The starting design is a 63-residue minibinder, two helices joined by a loop, set against a DUF2501 domain-containing protein.

Here is the target: MRNLVRVSLTGLFLGANLATAFAQATPEQMEMAYNAARNQLGVLQYCQEKGYTDGGAIDIQTKMIALIPAPADTSKADAAEATGKQGKVSAMGMEQDIATSAKAQNISEEKLCQTMADAVKQAGAQLPQ

And here is the binder: PSLPAIILAIVIALIIYTALIIFYPKLKKAGITDKEFRELLREVKKELKEEIKEAKKEEKEKQ

Here is the predicted structure of the unmutated complex.
Amino acid sequence: MRNLVRVSLTGLFLGANLATAFAQATPEQMEMAYNAARNQLGVLQYCQEKGYTDGGAIDIQTKMIALIPAPADTSKADAAEATGKQGKVSAMGMEQDIATSAKAQNISEEKLCQTMADAVKQAGAQLPQ
Amino acid sequence: PSLPAIILAIVIALIIYTALIIFYPKLKKAGITDKEFRELLREVKKELKEEIKEAKKEEKEKQ
């Protein structure tokens, strides 16, 4: 287990920059990335609905997703976004409730929501447009 | 790399960063140490900053 985790992490960073790695992505890998981005959009919507964050991160994530090539069939992406709206993060072949993660880390859901939203906002504030 | 490719990389880096934070309890059960986790977060954050710099550079070169 530990060696498998280390090999996976090393492969990620030894593959140079993420942009270089995704420039070589297959259509399947692109769809997986698109679906994960849609799930994160739904999670940000969950956080706003709960009152933990404002809509700024949603606006940024929406604009960034619009620049990603969408798969021909977006039904899985629609489902991924709906899953996120229920407070479930689905990425890297794993799924985790925000509430469960907050409890396991002994922090509030609001803190997790704000952490995620702040990361999106910081990236968007530094991007052109 | 083109600007759309850089934006995709930024989105993916954001997804990885937030997923690591959300999935940390499961990663600890799978055997990742706190030190390894913190190093991974630092590297993902570093990669995110580098991709943002590339996006700014690409936009400037288009002007």
């Amino acid at each position: 287990m530990r060696n498998l985790v280390r090999v996976s992490l090393t492969g990620l960073f030894l593959g140079a920059n993420l942009a270089t790695a995704f420039a070589q992505a297959t259509p399947e890998q692109m769809e997986m990335a698109y679906n994960a981005a849609r799930n994160q959009l739904g999670v940000l919507q969950y956080c706003q609905e709960k009152g933990y964050t404002d809509g700024g991160a949603i606006d940024i994530q929406t604009k960034m997703i619009a620049l990603i090539p969408a798969p021909a069939d977006t039904s899985k992406a629609d489902a991924a976004e709906a899953t996120g709206k229920q407070g479930k993060v689905s990425a890297m072949g794993m799924e985790q409730d925000i509430a469960t993660s907050a409890k396991a880390q002994n922090i509030s859901e609001e803190k997790l929501c704000q952490t995620m939203a702040d990361a999106v906002k910081q990236a968007g504030a530094q991007l052109p447009q | 790399p083109s600007l759309p490719a850089i934006i995709l990389a930024i989105v993916i880096a954001l997804i990885i960063y937030t997923a690591l934070i959300i999935f940390y309890p499961k990663l600890k059960k799978a055997g990742i140490t706190d030190k390894e986790f913190r190093e991974l977060l630092r590297e993902v954050k570093k990669e995110l900053k580098e991709e943002i710099k590339e996006a700014k550079k690409e936009e400037k070169e288009k002007q």

Its largely hydrophobic first helix runs from target Phe22, Met64 and Ile68, past Met116, to the strands carrying Val89 and Met94. The second helix reaches target Phe13, Leu18 and Gln126. Every structure and outcome we discuss is a computed prediction, untested by experiment.

Each design changes the best binder so far, which we call the reference.

## Design 1: positions 22 and 23

We change isoleucine 22 to asparagine and phenylalanine 23 to serine. Both originals lie against the target's strands, and Ile22 also reaches target Leu112 and Met116. Predicted binding is weaker. Asn22 retains target Val89 and Ser101, while Ser23 only grazes Met94. Small polar side chains probably cover this greasy patch poorly.

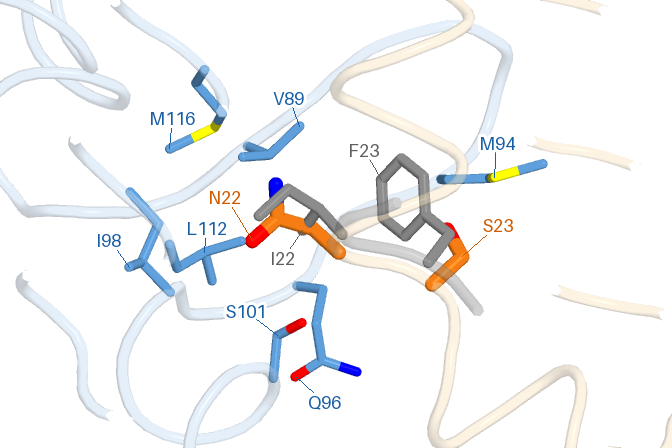
Isoleucine 22 to asparagine and phenylalanine 23 to serine near target Val89 and Met94, with old side chains gray, new ones orange and target residues blue. Each close-up shows one of several predicted models, with close polar atoms joined by dashes; the discussion ignores those that don't recur across predictions.

## Design 2: positions 23 and 36

Now take phenylalanine 23 to glutamate, on those same strands, and glutamate 36 to serine, at the edge of target Arg2 and Arg6. The calculation strongly disfavors the pair and cannot place the binder reliably. Burying a charge at 23 is a plausible cause.

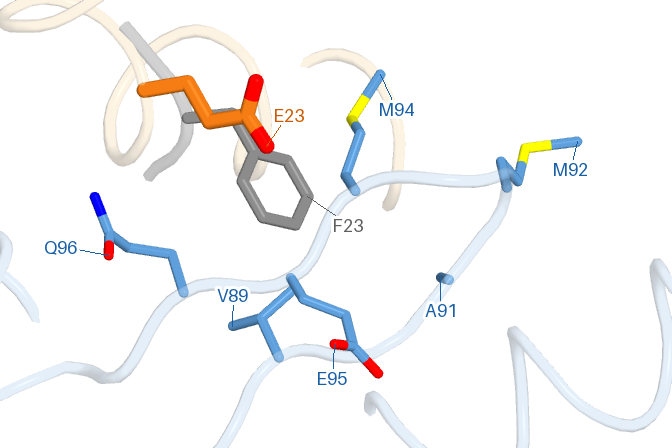
Phenylalanine 23 to glutamate, with target Val89, Met94 and Glu95.

## Design 3: position 31

In the loop, which just brushes target Arg2, we change glycine 31 to alanine. This is expected to hurt badly, and no dependable arrangement emerges. Contacts don't explain it; perhaps the turn needs backbone angles that glycine adopts more easily.

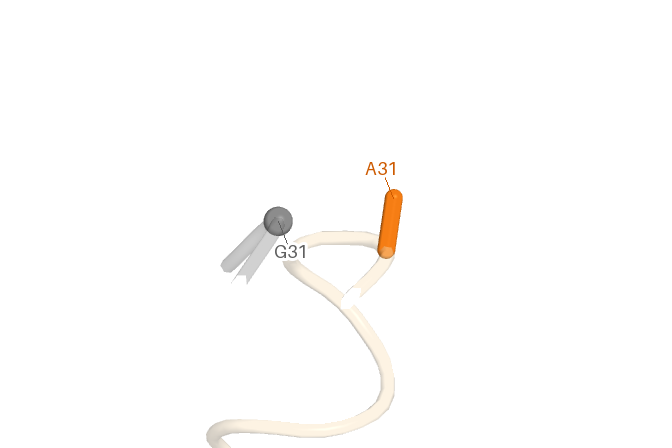
Glycine 31 to alanine, with no target residue near enough to draw.

## Design 4: positions 3, 11, 13 and 17

Here we have leucine 3 to isoleucine, valine 11 to leucine, alanine 13 to lysine and tyrosine 17 to phenylalanine. Leu3 has no steady partner, Val11 meets target Ala37, Met64 and Ile68, Ala13 skims target Leu18, and Tyr17 rests on target Ala119.

Predicted binding is stronger, and this becomes the reference. Leu11 keeps the same partners, perhaps filling the space better. Phe17 adds target Thr115, and binder Thr18 gains a hydrogen bond to target Gln40. We can't credit any one change.

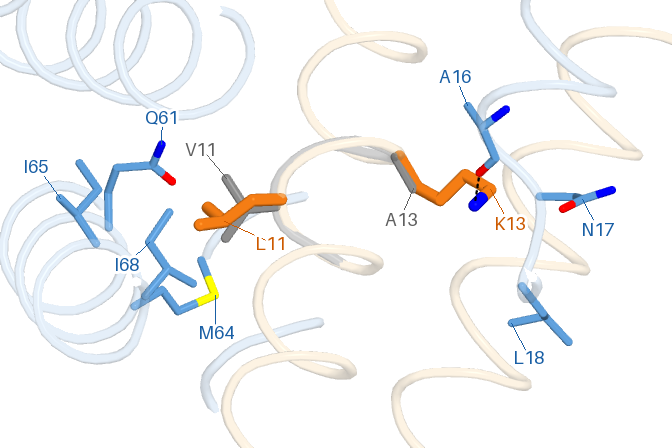
Valine 11 to leucine and alanine 13 to lysine, with target Ala16, Met64 and Ile68.

## Design 5: position 36

Next is glutamate 36 to threonine, where the glutamate forms a salt bridge with target Arg6. The prediction is essentially unchanged, so the reference stays. Thr36 hardly reaches the arginine, suggesting the bridge contributes little.

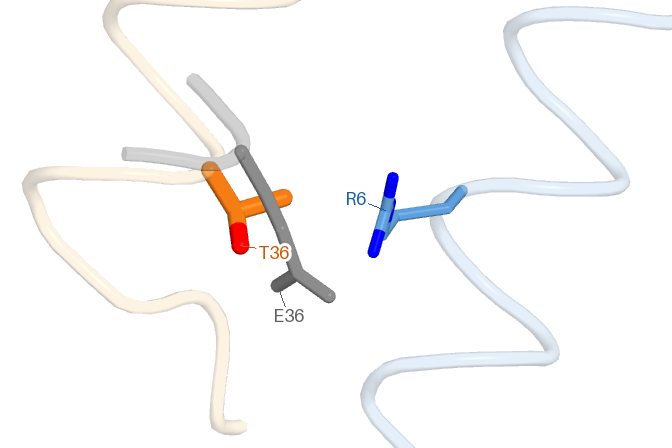
Glutamate 36 to threonine beside target Arg6.

## Design 6: positions 11, 12, 13 and 25

We change leucine 11 to isoleucine, isoleucine 12 to methionine, lysine 13 to leucine and proline 25 to tyrosine. Leu11 sits against target Met64 and Ile68, the next two graze target Ala16, and Pro25 meets target Ala104 and Gln105. The set is heavily disfavored. Without a trustworthy pose, we can't assign blame.

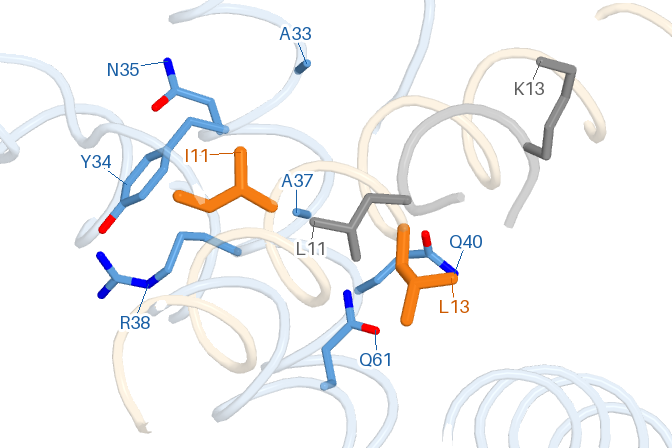
Leucine 11 to isoleucine and lysine 13 to leucine, laid onto the reference's pose near target Ala37 and Gln40.

## Design 7: positions 13, 14, 40 and 59

This design combines lysine 13 to leucine, leucine 14 to valine, leucine 40 to glutamate and glutamate 59 to lysine. On the target, the first brushes Ala16, the second touches Ala119 and Val120, the third Leu9 and Phe13, and the last Pro128.

Predicted binding weakens. Leu13 picks up target Leu18, but Glu40 loses target Phe13 and Lys59 loosens from target Pro128. Those losses may outweigh the gain.

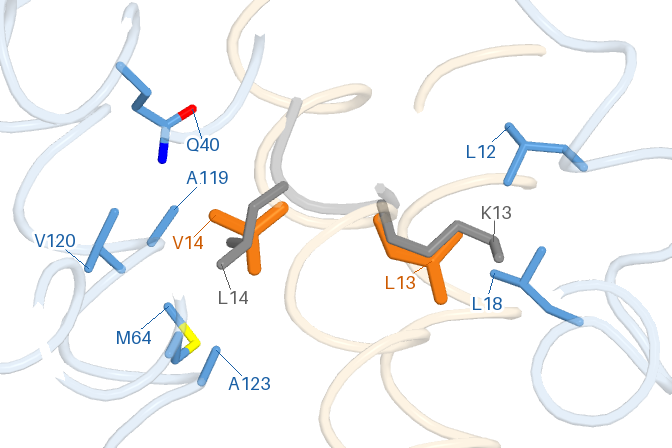
Leucine 14 to valine and lysine 13 to leucine, with target Leu18, Ala119 and Val120.

## Design 8: positions 10, 11, 13 and 44

Consider isoleucine 10 to methionine, leucine 11 to methionine, lysine 13 to serine and valine 44 to tyrosine. Their target partners include, respectively, Leu127, Ala37, Ala16 (faintly) and Phe13. Predicted binding is much weaker. Met11 loses target Ala37 and Tyr44 finds no lasting contact, so shape may matter as much as hydrophobicity.

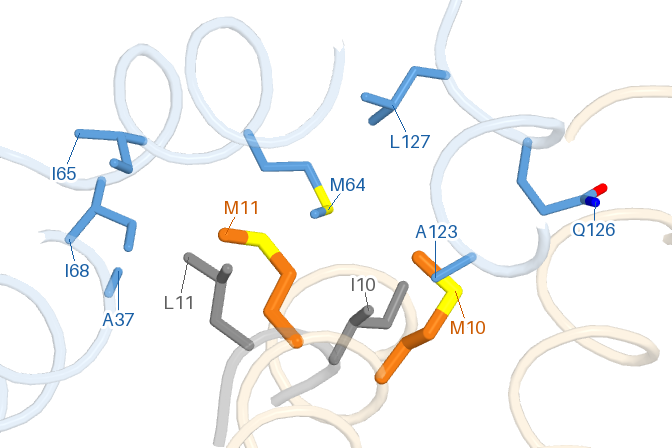
Leucine 11 to methionine and isoleucine 10 to methionine, with target Ala37, Met64 and Leu127.

## Design 9: position 8

We change leucine 8 to valine, against target Met30 and Ile68. The calculation disfavors it. Val8 keeps both partners and adds target Phe22, so contacts offer no explanation. Valine's lower preference for helices might.

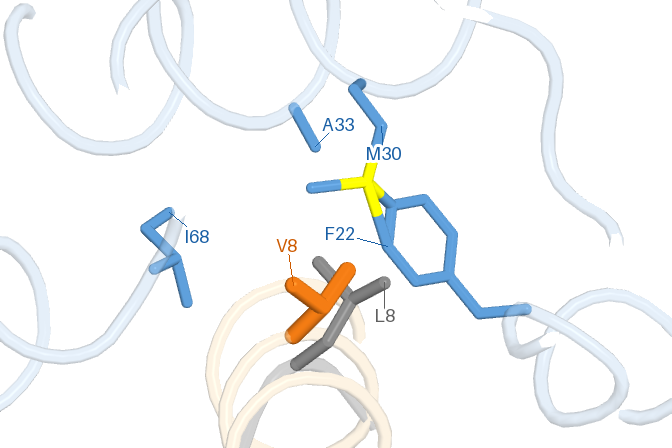
Leucine 8 to valine among target Phe22, Met30 and Ile68.

## Design 10: positions 7, 14, 16 and 31

Now come isoleucine 7 to phenylalanine, leucine 14 to methionine, isoleucine 16 to phenylalanine and, in the loop, glycine 31 to alanine. Ile7 touches target Met64, Leu67, Ile68 and Leu127; Leu14 meets target Ala119 and Val120; Ile16 meets target Leu12 and Phe13.

Together they are expected to hurt greatly. Phe7 retains only target Leu127, although Met14 and Phe16 gain partners. Ala31, damaging alone, could account for much of this.

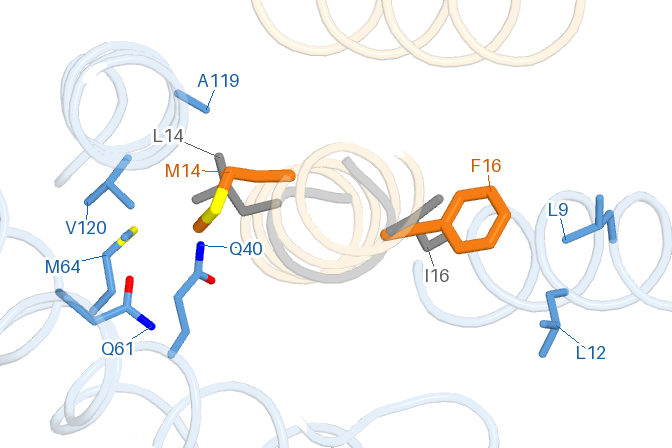
Leucine 14 to methionine and isoleucine 16 to phenylalanine, with target Leu12, Gln40 and Val120.

## Design 11: position 17

What about phenylalanine 17 to histidine, over target Thr115 and Ala119? The calculation favors it, giving us a new reference. His17 touches both only lightly, so added packing isn't the reason. A smaller, polar ring may suit a partly exposed site.

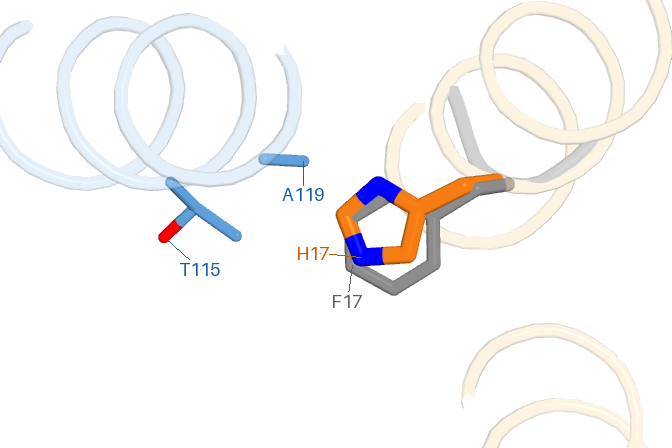
Phenylalanine 17 to histidine beside target Thr115 and Ala119.

## Design 12: position 55

We change alanine 55 to leucine, where the alanine scarcely reaches target Leu127. This is expected to help, and we carry it forward. Leu55 lies against target Gln126 and Leu127, while binder Ile7 gives up the latter. The longer side chain probably spans a gap to this loop.

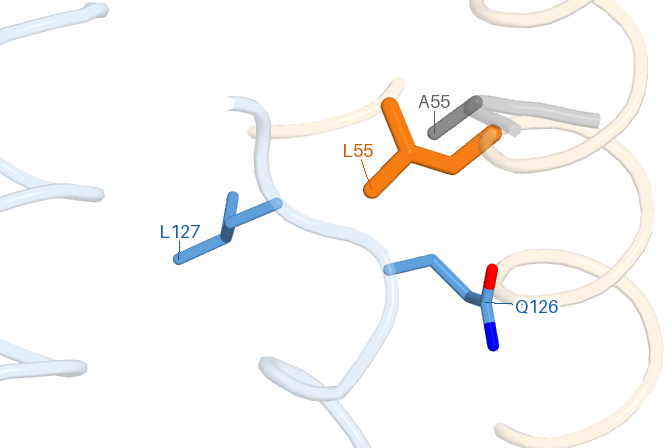
Alanine 55 to leucine beside target Gln126 and Leu127.

## Design 13: positions 10 and 23

Next are isoleucine 10 to tryptophan and phenylalanine 23 to valine. Ile10 skims target Met64 and Ala123, while Phe23 covers the strands. Predicted binding falls sharply, with no reliable placement. Tryptophan may crowd the interface, or valine may be too small to replace the ring.

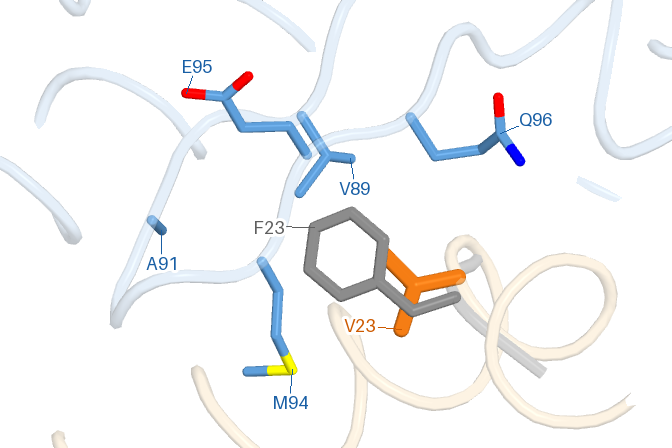
Phenylalanine 23 to valine, with target Val89, Met94 and Gln96.

## Design 14: positions 7 and 18

Take isoleucine 7 to tryptophan and threonine 18 to serine. Ile7 contacts target Met64, Leu67 and Ile68; Thr18 hydrogen-bonds to target Gln40 and touches Val89 and Met116. The pair is disfavored. Trp7 trades target Ile68 for Gln126 and Leu127. Ser18 keeps the hydrogen bond but loses target Val89, so threonine's methyl group may matter.

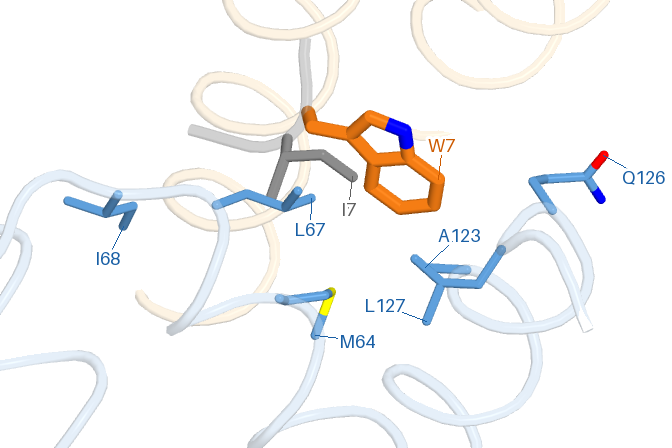
Isoleucine 7 to tryptophan among target Met64, Ile68 and Leu127.

## Design 15: positions 13 and 21

We change lysine 13 to alanine, at the fringe of target Ala16, and isoleucine 21 to valine, against target Thr115 and Met116. Binding is predicted to weaken. Ala13 has no steady partner, and Val21 falls short of target Met116. Either shortening could be responsible.

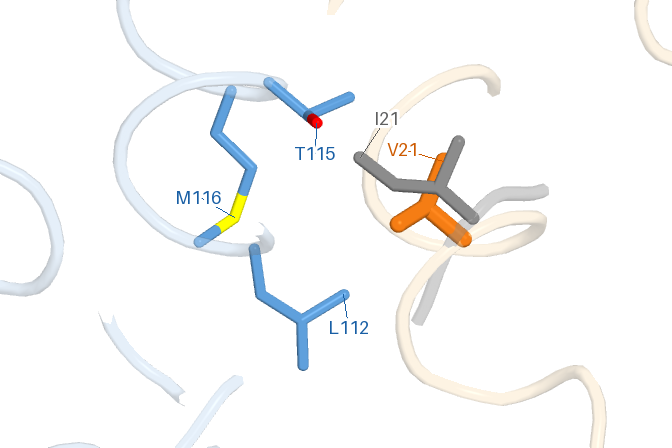
Isoleucine 21 to valine, with target Leu112, Thr115 and Met116.

## Design 16: positions 15 and 52

Here we have isoleucine 15 to threonine, against target Ala36 and Ala37, and isoleucine 52 to serine, against target Ala123 and Gln126. The calculation favors the pair, and both are kept. Thr15 retains target Ala36, while Ser52 hydrogen-bonds to the backbone of target Gln122 and Ala123. Those bonds may satisfy the end of that helix, though neither change is tested alone.

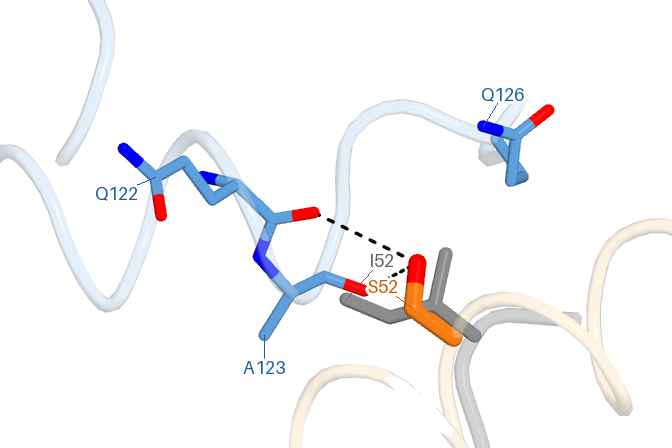
Isoleucine 52 to serine, with target Gln122, Ala123 and Gln126.

## What this target wants

Design 16 is the best overall, with a confidently modelled interface and much stronger predicted binding than the start. It carries Ile3, Leu11, Lys13, Thr15, His17, Ser52 and Leu55.

Its sequence is: PSIPAIILAILIKLTIHTALIIFYPKLKKAGITDKEFRELLREVKKELKEESKELKKEEKEKQ

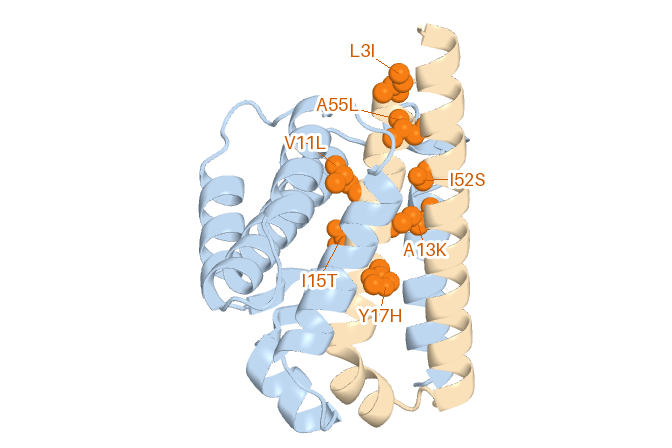
The final complex, target pale blue and binder pale orange, with side chains that differ from the start as orange spheres.

The predictions favor a first helix with closely fitted hydrophobic side chains: Ile7, Leu8 and Leu11 around target Ile68, Leu14 on target Val120, Ile21 and Ile22 on target Met116, and aromatic Phe23 on the strands. On the second helix, they favor leucine at 55, reaching target Leu127.

They also favor selected polar groups: histidine at 17 and, less certainly, Thr18 and Ser52 with their hydrogen bonds. They argue against alanine in place of Gly31 and valine at 8. On the evidence of combined changes, they also disfavor bulky rings at 7 and small or charged side chains at 23.